Student: The target is a NUDIX domain-containing protein from Rhodomicrobium, or possibly one domain of it: MQMINEELIGHLRQKAEHNGIEKLVVGAIIQRDGGVLILRRSPDEAFLAGLHEIPSGGVEPGEDLLAALSREIKEETGLTVATVRGYVNAFDYMSGSGRRTRQLNFIVEVDDGPVTLNPEEHDAFLWADPASEEFADLNMSDETSDCILRSGPAR

The starting minibinder is: MTEEERREKAERAARMLVRYSKALMRLLEEGESEEAINAVLEAMRRSFRLAGALEVFEAFYRAFKAYTQ

Structure prediction before any mutation:
């Protein structure tokens, strides 16, 4: 985990540009009360239906990475960011539209409040301790599981 | 414990071993810090303890440390 500052954020953007990345995505490892927030993709989704994942979304043109992170968390979960604790890692994939995409993953703490989903995108959520059998049983990509495990115990 | 329950528990423990081993190998291949590696090892230890299989983790840990010497 690397501490957040303007130098790190600038480096992450420059590195993506040098590597030919066409789309940046921010991913949120949201920690609260010993659990990590996990969302289940709606069975009606065209891509990866039913997969368990962390909240994530595309960075808009000209948008600051941390601003994108807060916006996507609010849009997808209704939660408000209290603290961005650090940067964990990145992974690359081809988007549904065929763009070279890099997802940058951050550890986030949120204020108290209920999770409110957009049911067309995600139909369920859970707060899972990464050490639990419940977490071990989730249908989750290796990349998603890896970034959660690298983030350490949930606070 | 029934035969079915024992089998299911063994299958779950096997999946846990695979998941954590894959994560650890990726960290090693990427040259990640010992802090990152230890975070995954600690999560693994907690997971196996909660599953009542801490002895499996202890055996894995000894093999892992020998592998990375």
């Amino acid at each position: 985990m690397q501490m957040i500052n303007e130098e790190l954020i600038g480096h992450l953007r420059q590195k993506a540009e040098h590597n030919g990345i066409e789309k940046l995505v921010v991913g949120a490892i949201i920690q609260r009360d010993g659990g990590v927030l996990i969302l289940r993709r709606s069975p009606d989704e065209a891509f990866l239906a039913g997969l368990h994942e962390i909240p994530s979304g595309g960075v808009e043109p000209g948008e600051d990475l941390l601003a994108a992170l807060s916006r996507e968390i609010k849009e997808e979960t209704g939660l408000t960011v209290a603290t961005v604790r650090g940067y964990v890692n990145a992974f690359d994939y081809m988007s549904g539209s065929g763009r070279r995409t890099r997802q940058l993953n951050f550890i986030v703490e949120v204020d108290d409040g209920p999770v409110t989903l957009n049911p067309e995108e995600h139909d369920a959520f859970l707060w899972a301790d990464p050490a639990s059998e419940e977490f071990a049983d989730l249908n989750m990509s290796d990349e998603t599981s890896d970034c959660i495990l690298r983030s350490g115990p949930a606070r | 414990m029934t035969e079915e329950e024992r089998r299911e528990k063994a299958e779950r423990a096997a999946r846990m071993l695979v998941r954590y081993s894959k994560a650890l190998m990726r960290l090693l291949e990427e040259g990640e810090s010992e802090e990152a590696i230890n975070a995954v090892l600690e999560a693994m230890r907690r997971s196996f303890r909660l599953a009542g299989a801490l002895e499996v983790f202890e055996a894995f840990y000894r093999a892992f440390k020998a592998y990375t010497q």

Tutor: Every structure and outcome here comes from a computed prediction, with nothing measured in an assay.

Student: The first trial is E30W, in binder helix 1. The starting design has no reliable pose, so Glu30 has no contacts to cite. Does this improve predicted recognition of the target?

Tutor: Yes, predicted recognition improves. Trp30 makes no consistent contact with the target, so the contacts don't explain the gain. This variant becomes the template, the best design so far, on which new substitutions are made.

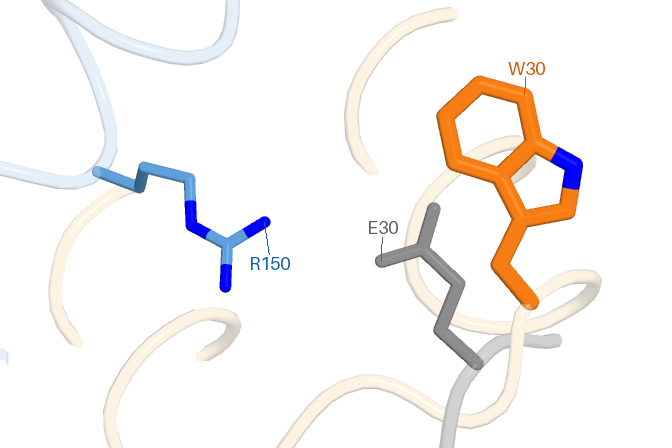
E30W near target Arg150, with the old side chain in gray, the new one in orange and target residues in blue. In every panel, a dashed line is a polar contact in that particular model; the text follows the consensus of the predictions, so the two can differ.

Student: Ala39, in binder helix 2, rests against target Arg150. I claim A39R is predicted to bind better than the template. Agree or disagree?

Tutor: Disagree; it is predicted to bind far worse, and the pose becomes uncertain. In this template, a long positive side chain may be hard to fit beside the target's arginine.

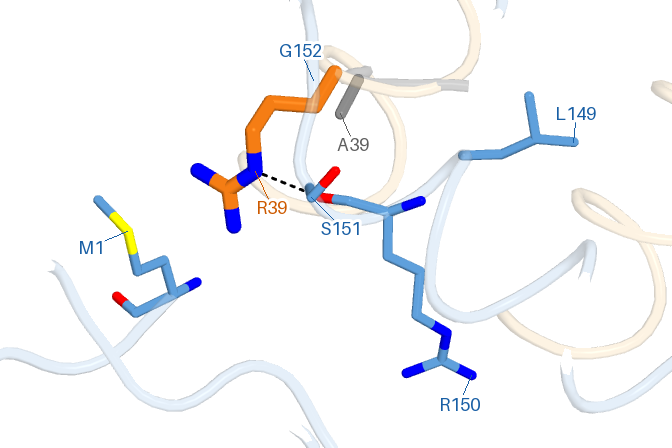
A39R with target Met1 and Leu149 through Gly152.

Student: Binder Arg12 forms a salt bridge with target Glu133. Arg46 forms one with target Asp129 and, like Leu50, lies against target Ala131. True or false: R12K, R46A and L50Q together would cost predicted binding.

Tutor: True, predicted binding is lost, along with any dependable pose. Alanine cannot form a salt bridge and glutamine makes a nonpolar contact polar, but the three effects can't be separated.

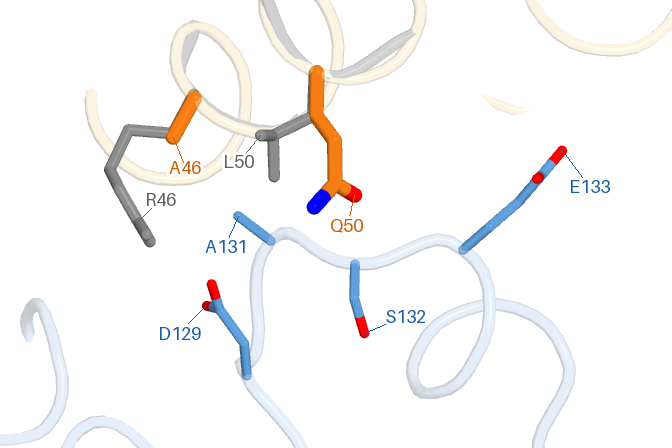
R46A and L50Q laid onto the template's pose, with target Asp129, Ala131, Ser132 and Glu133.

Student: Binder Arg19 lies against target Ala136 and hydrogen-bonds to its backbone. R19Y with R46L, which replaces the partner of target Asp129: good idea or bad for predicted binding?

Tutor: Bad idea; predicted binding drops sharply, and no clear pose emerges. Losing both arginines' polar contacts is a plausible cause, though neither substitution can be singled out.

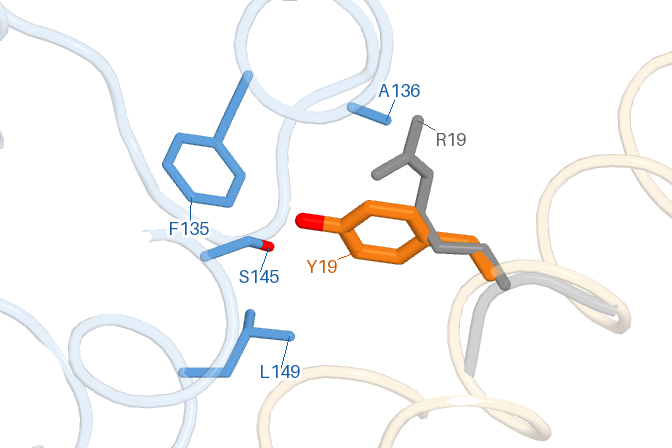
R19Y laid onto the template's pose, with target Phe135, Ala136, Ser145 and Leu149.

Student: Back to binder Ala39, against target Arg150. True or false: A39D would outperform the template in predicted binding.

Tutor: False, it is predicted to underperform badly, with no settled pose. Aspartate might seem a natural partner for arginine, but both charges have now fared poorly here. That suggests this template has little room at the position, or pays for burying a charge.

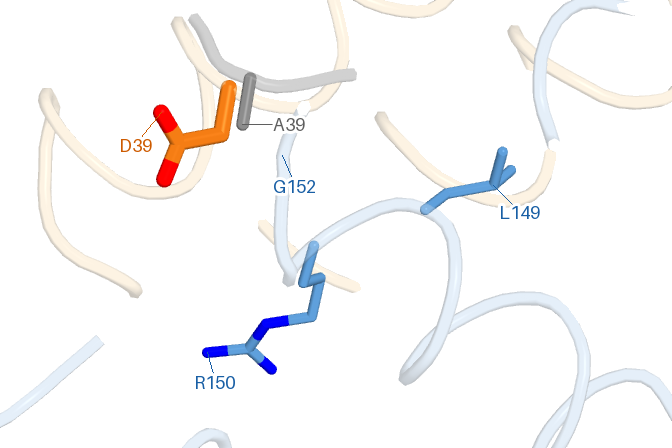
A39D with target Leu149, Arg150 and Gly152.

Student: Binder Ala43 grazes target Ala131 and Leu149, while Arg46 pairs with target Asp129. Tag the prediction for A43G with R46H: better, worse or tie.

Tutor: Worse, by a wide margin, and the pose is unreliable. Histidine is shorter than arginine and mostly uncharged, so it probably can't keep the salt bridge. Glycine's share is unknown.

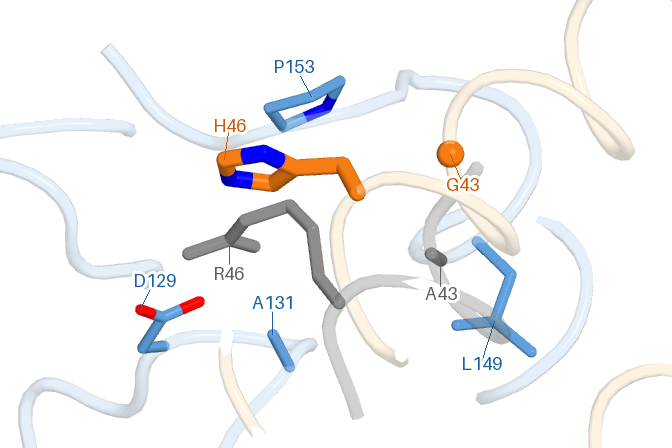
R46H and A43G with target Asp129, Ala131, Leu149 and Pro153.

Student: Met16, in binder helix 1, has no regular contact with the target. Does M16L improve predicted recognition?

Tutor: Yes, it improves in the prediction, and Leu16 joins the template. It has no regular target contact either. Leucine suits helices and might steady the binder's fold, but the interface offers no explanation.

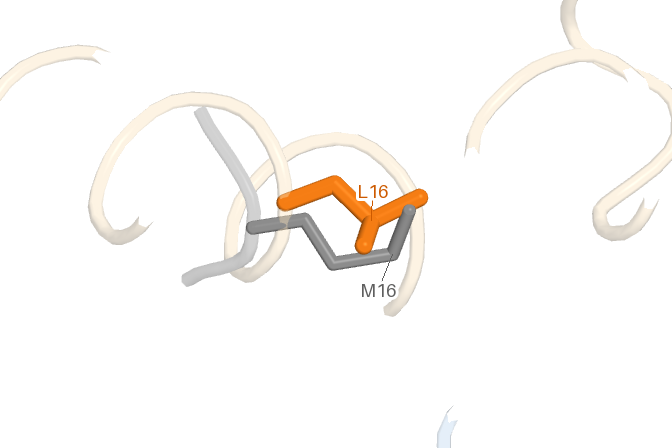
M16L, with no target residue close enough to be drawn.

Student: Ala23, also in binder helix 1, just brushes target Asp146. My claim is that A23T makes a better predicted binder. Agree?

Tutor: Agree, it is predicted to bind better, and it is carried forward. Thr23 sits against target Asp146 and hydrogen-bonds to it. The likely advantage is a hydroxyl that gives the carboxylate a partner while adding little bulk.

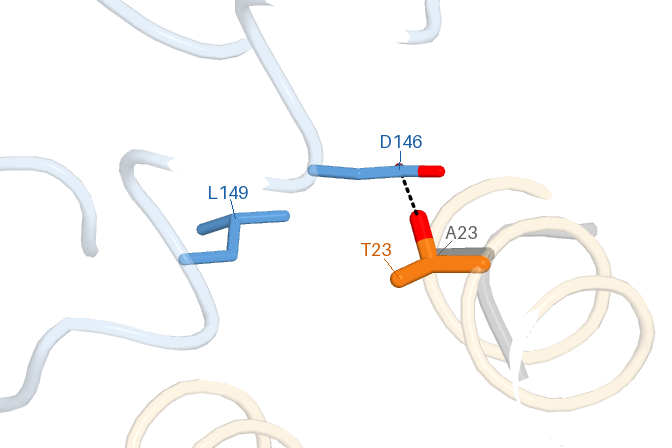
A23T with target Asp146 and Leu149.

Student: In this updated template, binder Ala39 still rests on target Arg150. True or false: A39R would cost predicted binding here.

Tutor: True, much of the predicted binding is lost. This time there is a pose, with Arg39 against target Arg150. Binder Glu32 gains contact with that arginine and Ala36 loses it. Crowding two positive side chains together may be the cost.

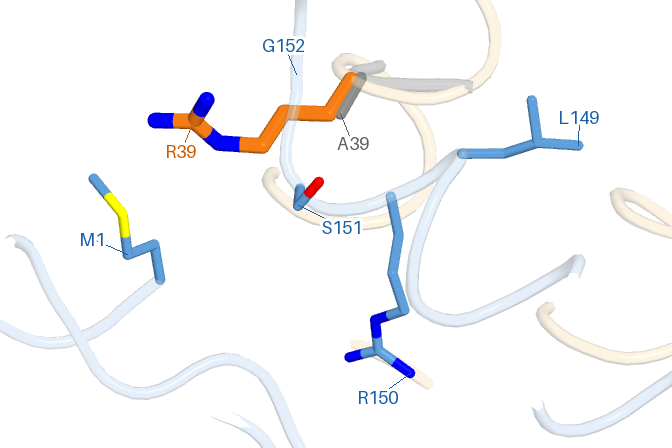
A39R with target Met1 and Leu149 through Gly152.

Student: What about R46L alone? Binder Arg46 still bridges to target Asp129 and touches target Ala131. Good idea or bad for predicted binding?

Tutor: Bad idea; predicted binding falls steeply and the pose is no longer trustworthy. With the substitution isolated, it appears that this template depends on Arg46, probably through the salt bridge.

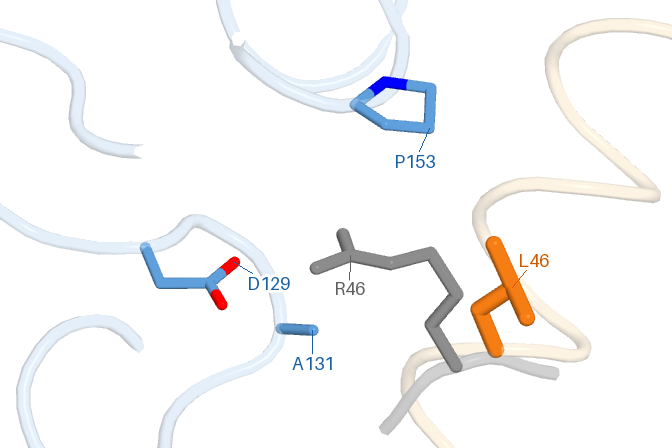
R46L with target Asp129, Ala131 and Pro153.

Student: Now W30E, A43G and S47A. Binder Trp30 has no stable contact, Ala43 skims target Ala131 and Leu149, and Ser47 touches target Ala131 and hydrogen-bonds to its backbone. True or false: this variant would outperform the template in predicted binding.

Tutor: True, it is predicted to outperform it, and all three are kept. The restored Glu30 forms a salt bridge with target Arg150. Gly43 lightly touches target Ala131 and Pro153, and Ala47 stays against Ala131 without the hydrogen bond.

Helix 1 contacts also shift. Binder Arg19 trades target Phe135 for Leu149, Arg26 moves from target Asp142 to Asp146, and Lys22 takes up a salt bridge with Asp142. Smaller side chains on helix 2 may let the binder settle differently, but no one substitution can take the credit.

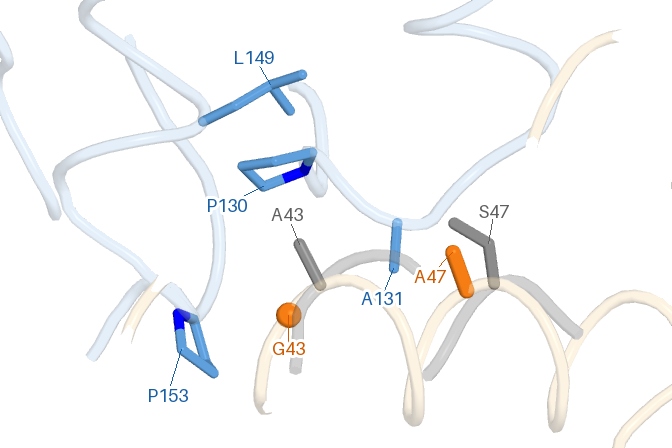
S47A and A43G with target Pro130, Ala131, Leu149 and Pro153.

Student: Binder Ala39 now only grazes target Arg150, Gly152 and Pro153, while Arg46 keeps its contacts with target Asp129 and Ala131. Tag the prediction for A39R plus R46L: better, worse or tie.

Tutor: Better, and the pair enters the template. Arg39 lies against target Ser151 and Gly152, where a helix ends, and Leu46 meets target Pro153, a good nonpolar partner. Each was strongly unfavorable alone in earlier templates. Perhaps the shifted interface lets Arg39 avoid target Arg150, or perhaps the two substitutions need each other.

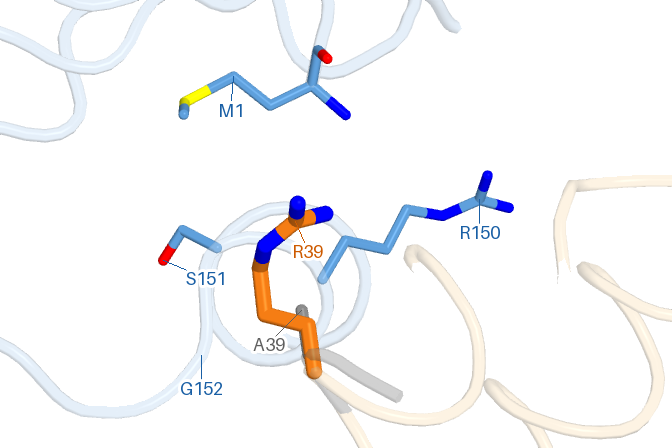
A39R with target Met1, Arg150, Ser151 and Gly152.

Student: Binder Arg26 lies against target Asp146 and forms a salt bridge with it, and Arg39 covers target Ser151 and Gly152. Do R26L and R39N improve predicted recognition?

Tutor: No, predicted recognition worsens. Leu26 makes only glancing contact with target Asp146 and Arg150, while Asn39 hydrogen-bonds to the backbone of target Arg150 and Ser151. Those bonds apparently don't make up for what the two arginines supplied.

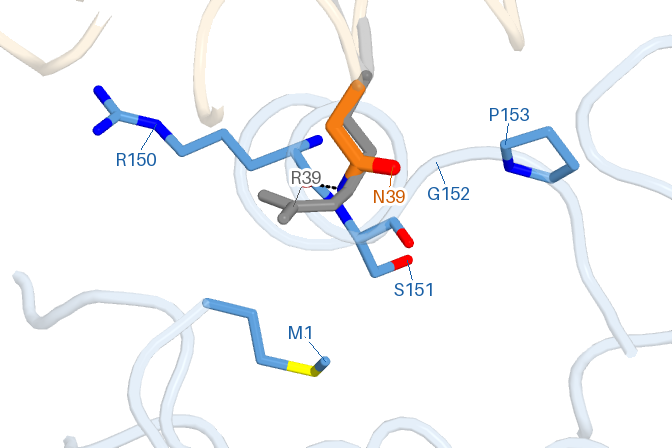
R39N with target Met1 and Arg150 through Pro153.

Student: Binder Leu46 sits on target Pro153. I claim L46F is the better predicted binder. Agree or disagree?

Tutor: Disagree; it is predicted to bind worse. Phe46 still touches the proline, binder Arg15 gains a salt bridge with target Glu133, and Arg39 reaches target Met1. These contacts don't account for the loss, though the rigid ring may fit less well than leucine.

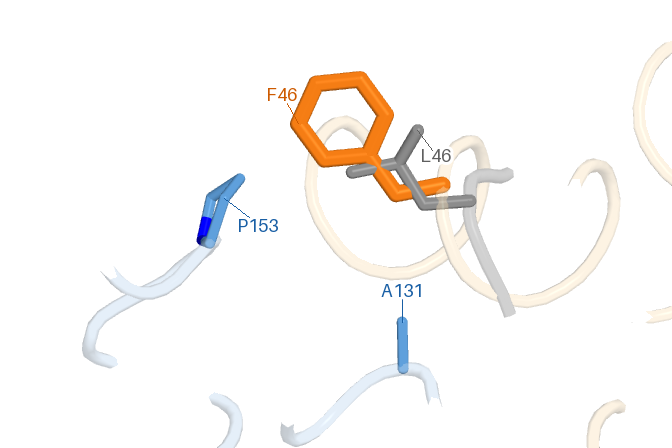
L46F with target Ala131 and Pro153.

Student: Binder Arg26 pairs with target Asp146, Glu30 pairs with target Arg150, and Arg39 lies on target Ser151 and Gly152. True or false: R26K, E30K and R39K together would cost predicted binding.

Tutor: True, predicted binding declines. Lys39 keeps the same partners, but Lys26 only brushes target Asp146 and Arg150, and Lys30 finds no lasting contact. The two missing salt bridges are the likely cause, in unknown proportions. Keeping a positive charge at 26 doesn't preserve its bridge in this variant.

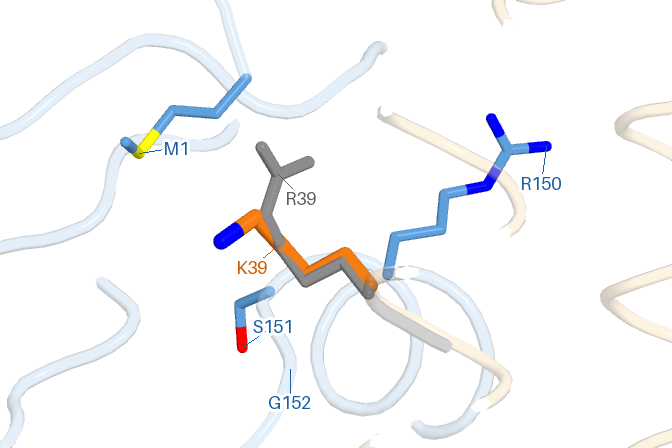
R39K with target Met1, Arg150, Ser151 and Gly152.

Student: Take those same salt bridges, from binder Arg26 and Glu30, plus Leu50 against target Ala131. R26E, E30D and L50V: good idea or bad for predicted binding?

Tutor: Bad idea; predicted binding drops a long way. Glu26 and Asp30 both bridge to target Arg150, binder Val40 gains contact with it, and Val50 still touches target Ala131. However, Glu26 puts a negative charge close to target Asp146. That repulsion is a likely culprit, although the two shortened side chains could contribute.

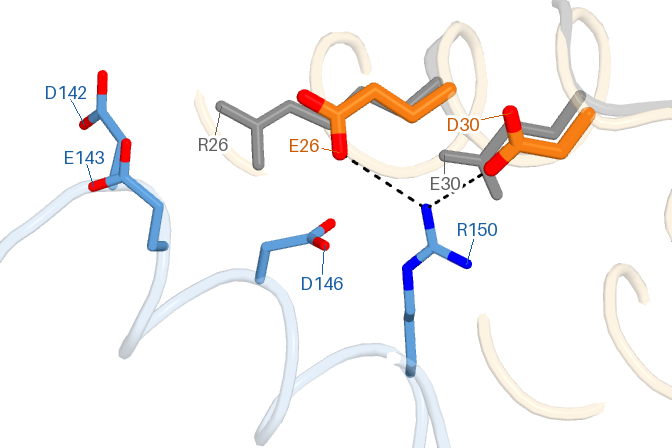
R26E and E30D with target Asp142, Glu143, Asp146 and Arg150.

Student: Consider R39A alone, replacing the binder arginine that lies on target Ser151 and Gly152. True or false: it would outperform the template in predicted binding.

Tutor: False, it is predicted to underperform. Ala39 has no consistent target contact, and binder Glu42 and Leu46 both lose target Pro153. Helix 1 gains contacts, from Arg15 to target Asp137, Arg19 to the backbone of target Phe135, and Lys22 to target Asp142. So Arg39 helps in this template, probably by holding helix 2 against the target's C-terminal loop.

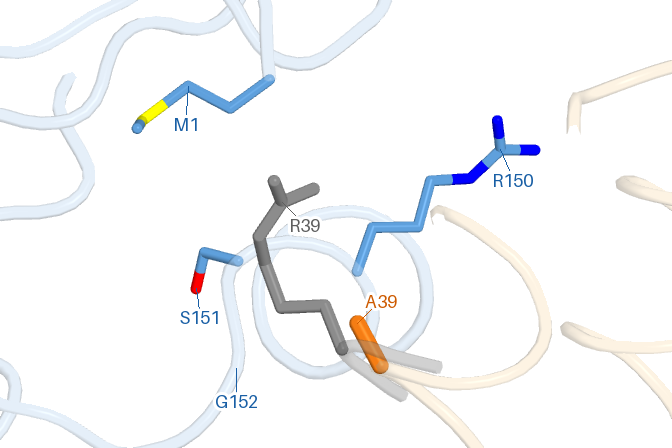
R39A with target Met1, Arg150, Ser151 and Gly152.

Student: R26S alone replaces the binder arginine paired with target Asp146. Tag the prediction: better, worse or tie.

Tutor: Worse. Ser26 loses the aspartate and only skims target Arg150. This isolates position 26 and supports the inference that it needs arginine's reach and charge, consistent with the leucine, lysine and glutamate variants.

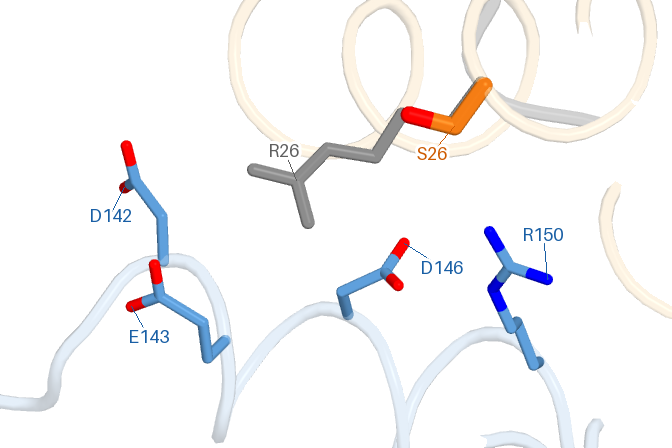
R26S with target Asp142, Glu143, Asp146 and Arg150.

Student: Leu27, in binder helix 1, rests against target Arg150. Does L27F improve predicted recognition?

Tutor: No, predicted recognition worsens greatly, and no reliable pose remains. The ring may be too bulky for the space beside the target's arginine, or it may disturb the binder's own packing.

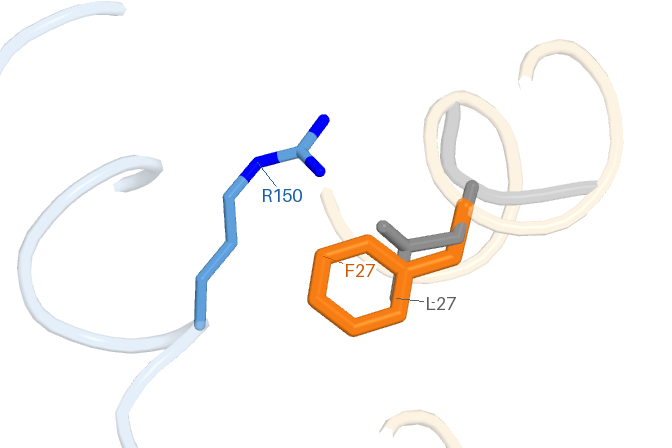
L27F with target Arg150.

Student: Which design comes out best overall?

Tutor: The template formed by A39R plus R46L. It differs from the start by M16L, A23T, A39R, A43G, R46L and S47A, with Glu30 restored. It has a confident modelled interface and far better predicted binding than the start.

Its sequence is: MTEEERREKAERAARLLVRYSKTLMRLLEEGESEEAINRVLEGMRLAFRLAGALEVFEAFYRAFKAYTQ

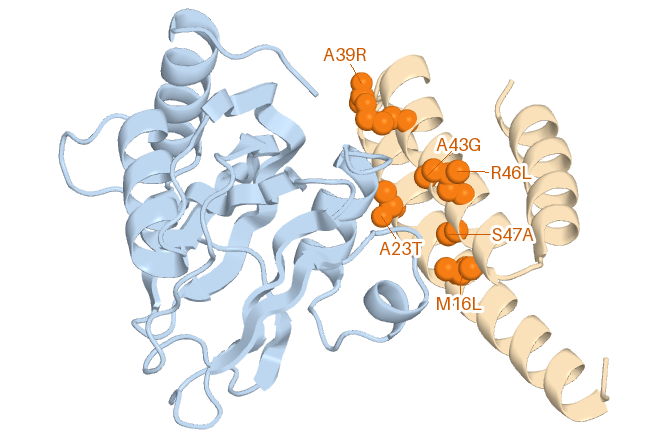
The whole final complex, with the target in pale blue, the binder in pale orange and the side chains that differ from the start as orange spheres.

Student: What does this target want from a binder?

Tutor: On binder helix 1, the predictions favor polar partners matched to the target's charges. Target Asp146 takes a hydrogen bond from Thr23 and a salt bridge from Arg26, both supported by single substitutions. Target Arg150 takes Glu30's negative charge and Leu27's nonpolar side chain. Other modelled contacts are less well tested: binder Lys22 pairs with target Asp142, Arg12 touches target Glu133, Arg19 hydrogen-bonds to target Ser145 and the Ala136 backbone, and Arg19 and Tyr20 lie against target Leu149.

On helix 2, the predictions favor a close fit to the target's loops. Binder Arg39 lies along target Ser151 and Gly152, Glu42 and Leu46 meet target Pro153, and the nonpolar Ala47 and Leu50 meet target Ala131, with tiny Gly43 between them.

The predictions disfavor shortening Arg26, placing an acid beside target Asp146, and swapping Leu27 or Leu46 for phenylalanine. They also argue against transplanting Arg39 or Leu46 singly into the earlier templates, since these are favored only together and alongside Glu30, Gly43 and Ala47.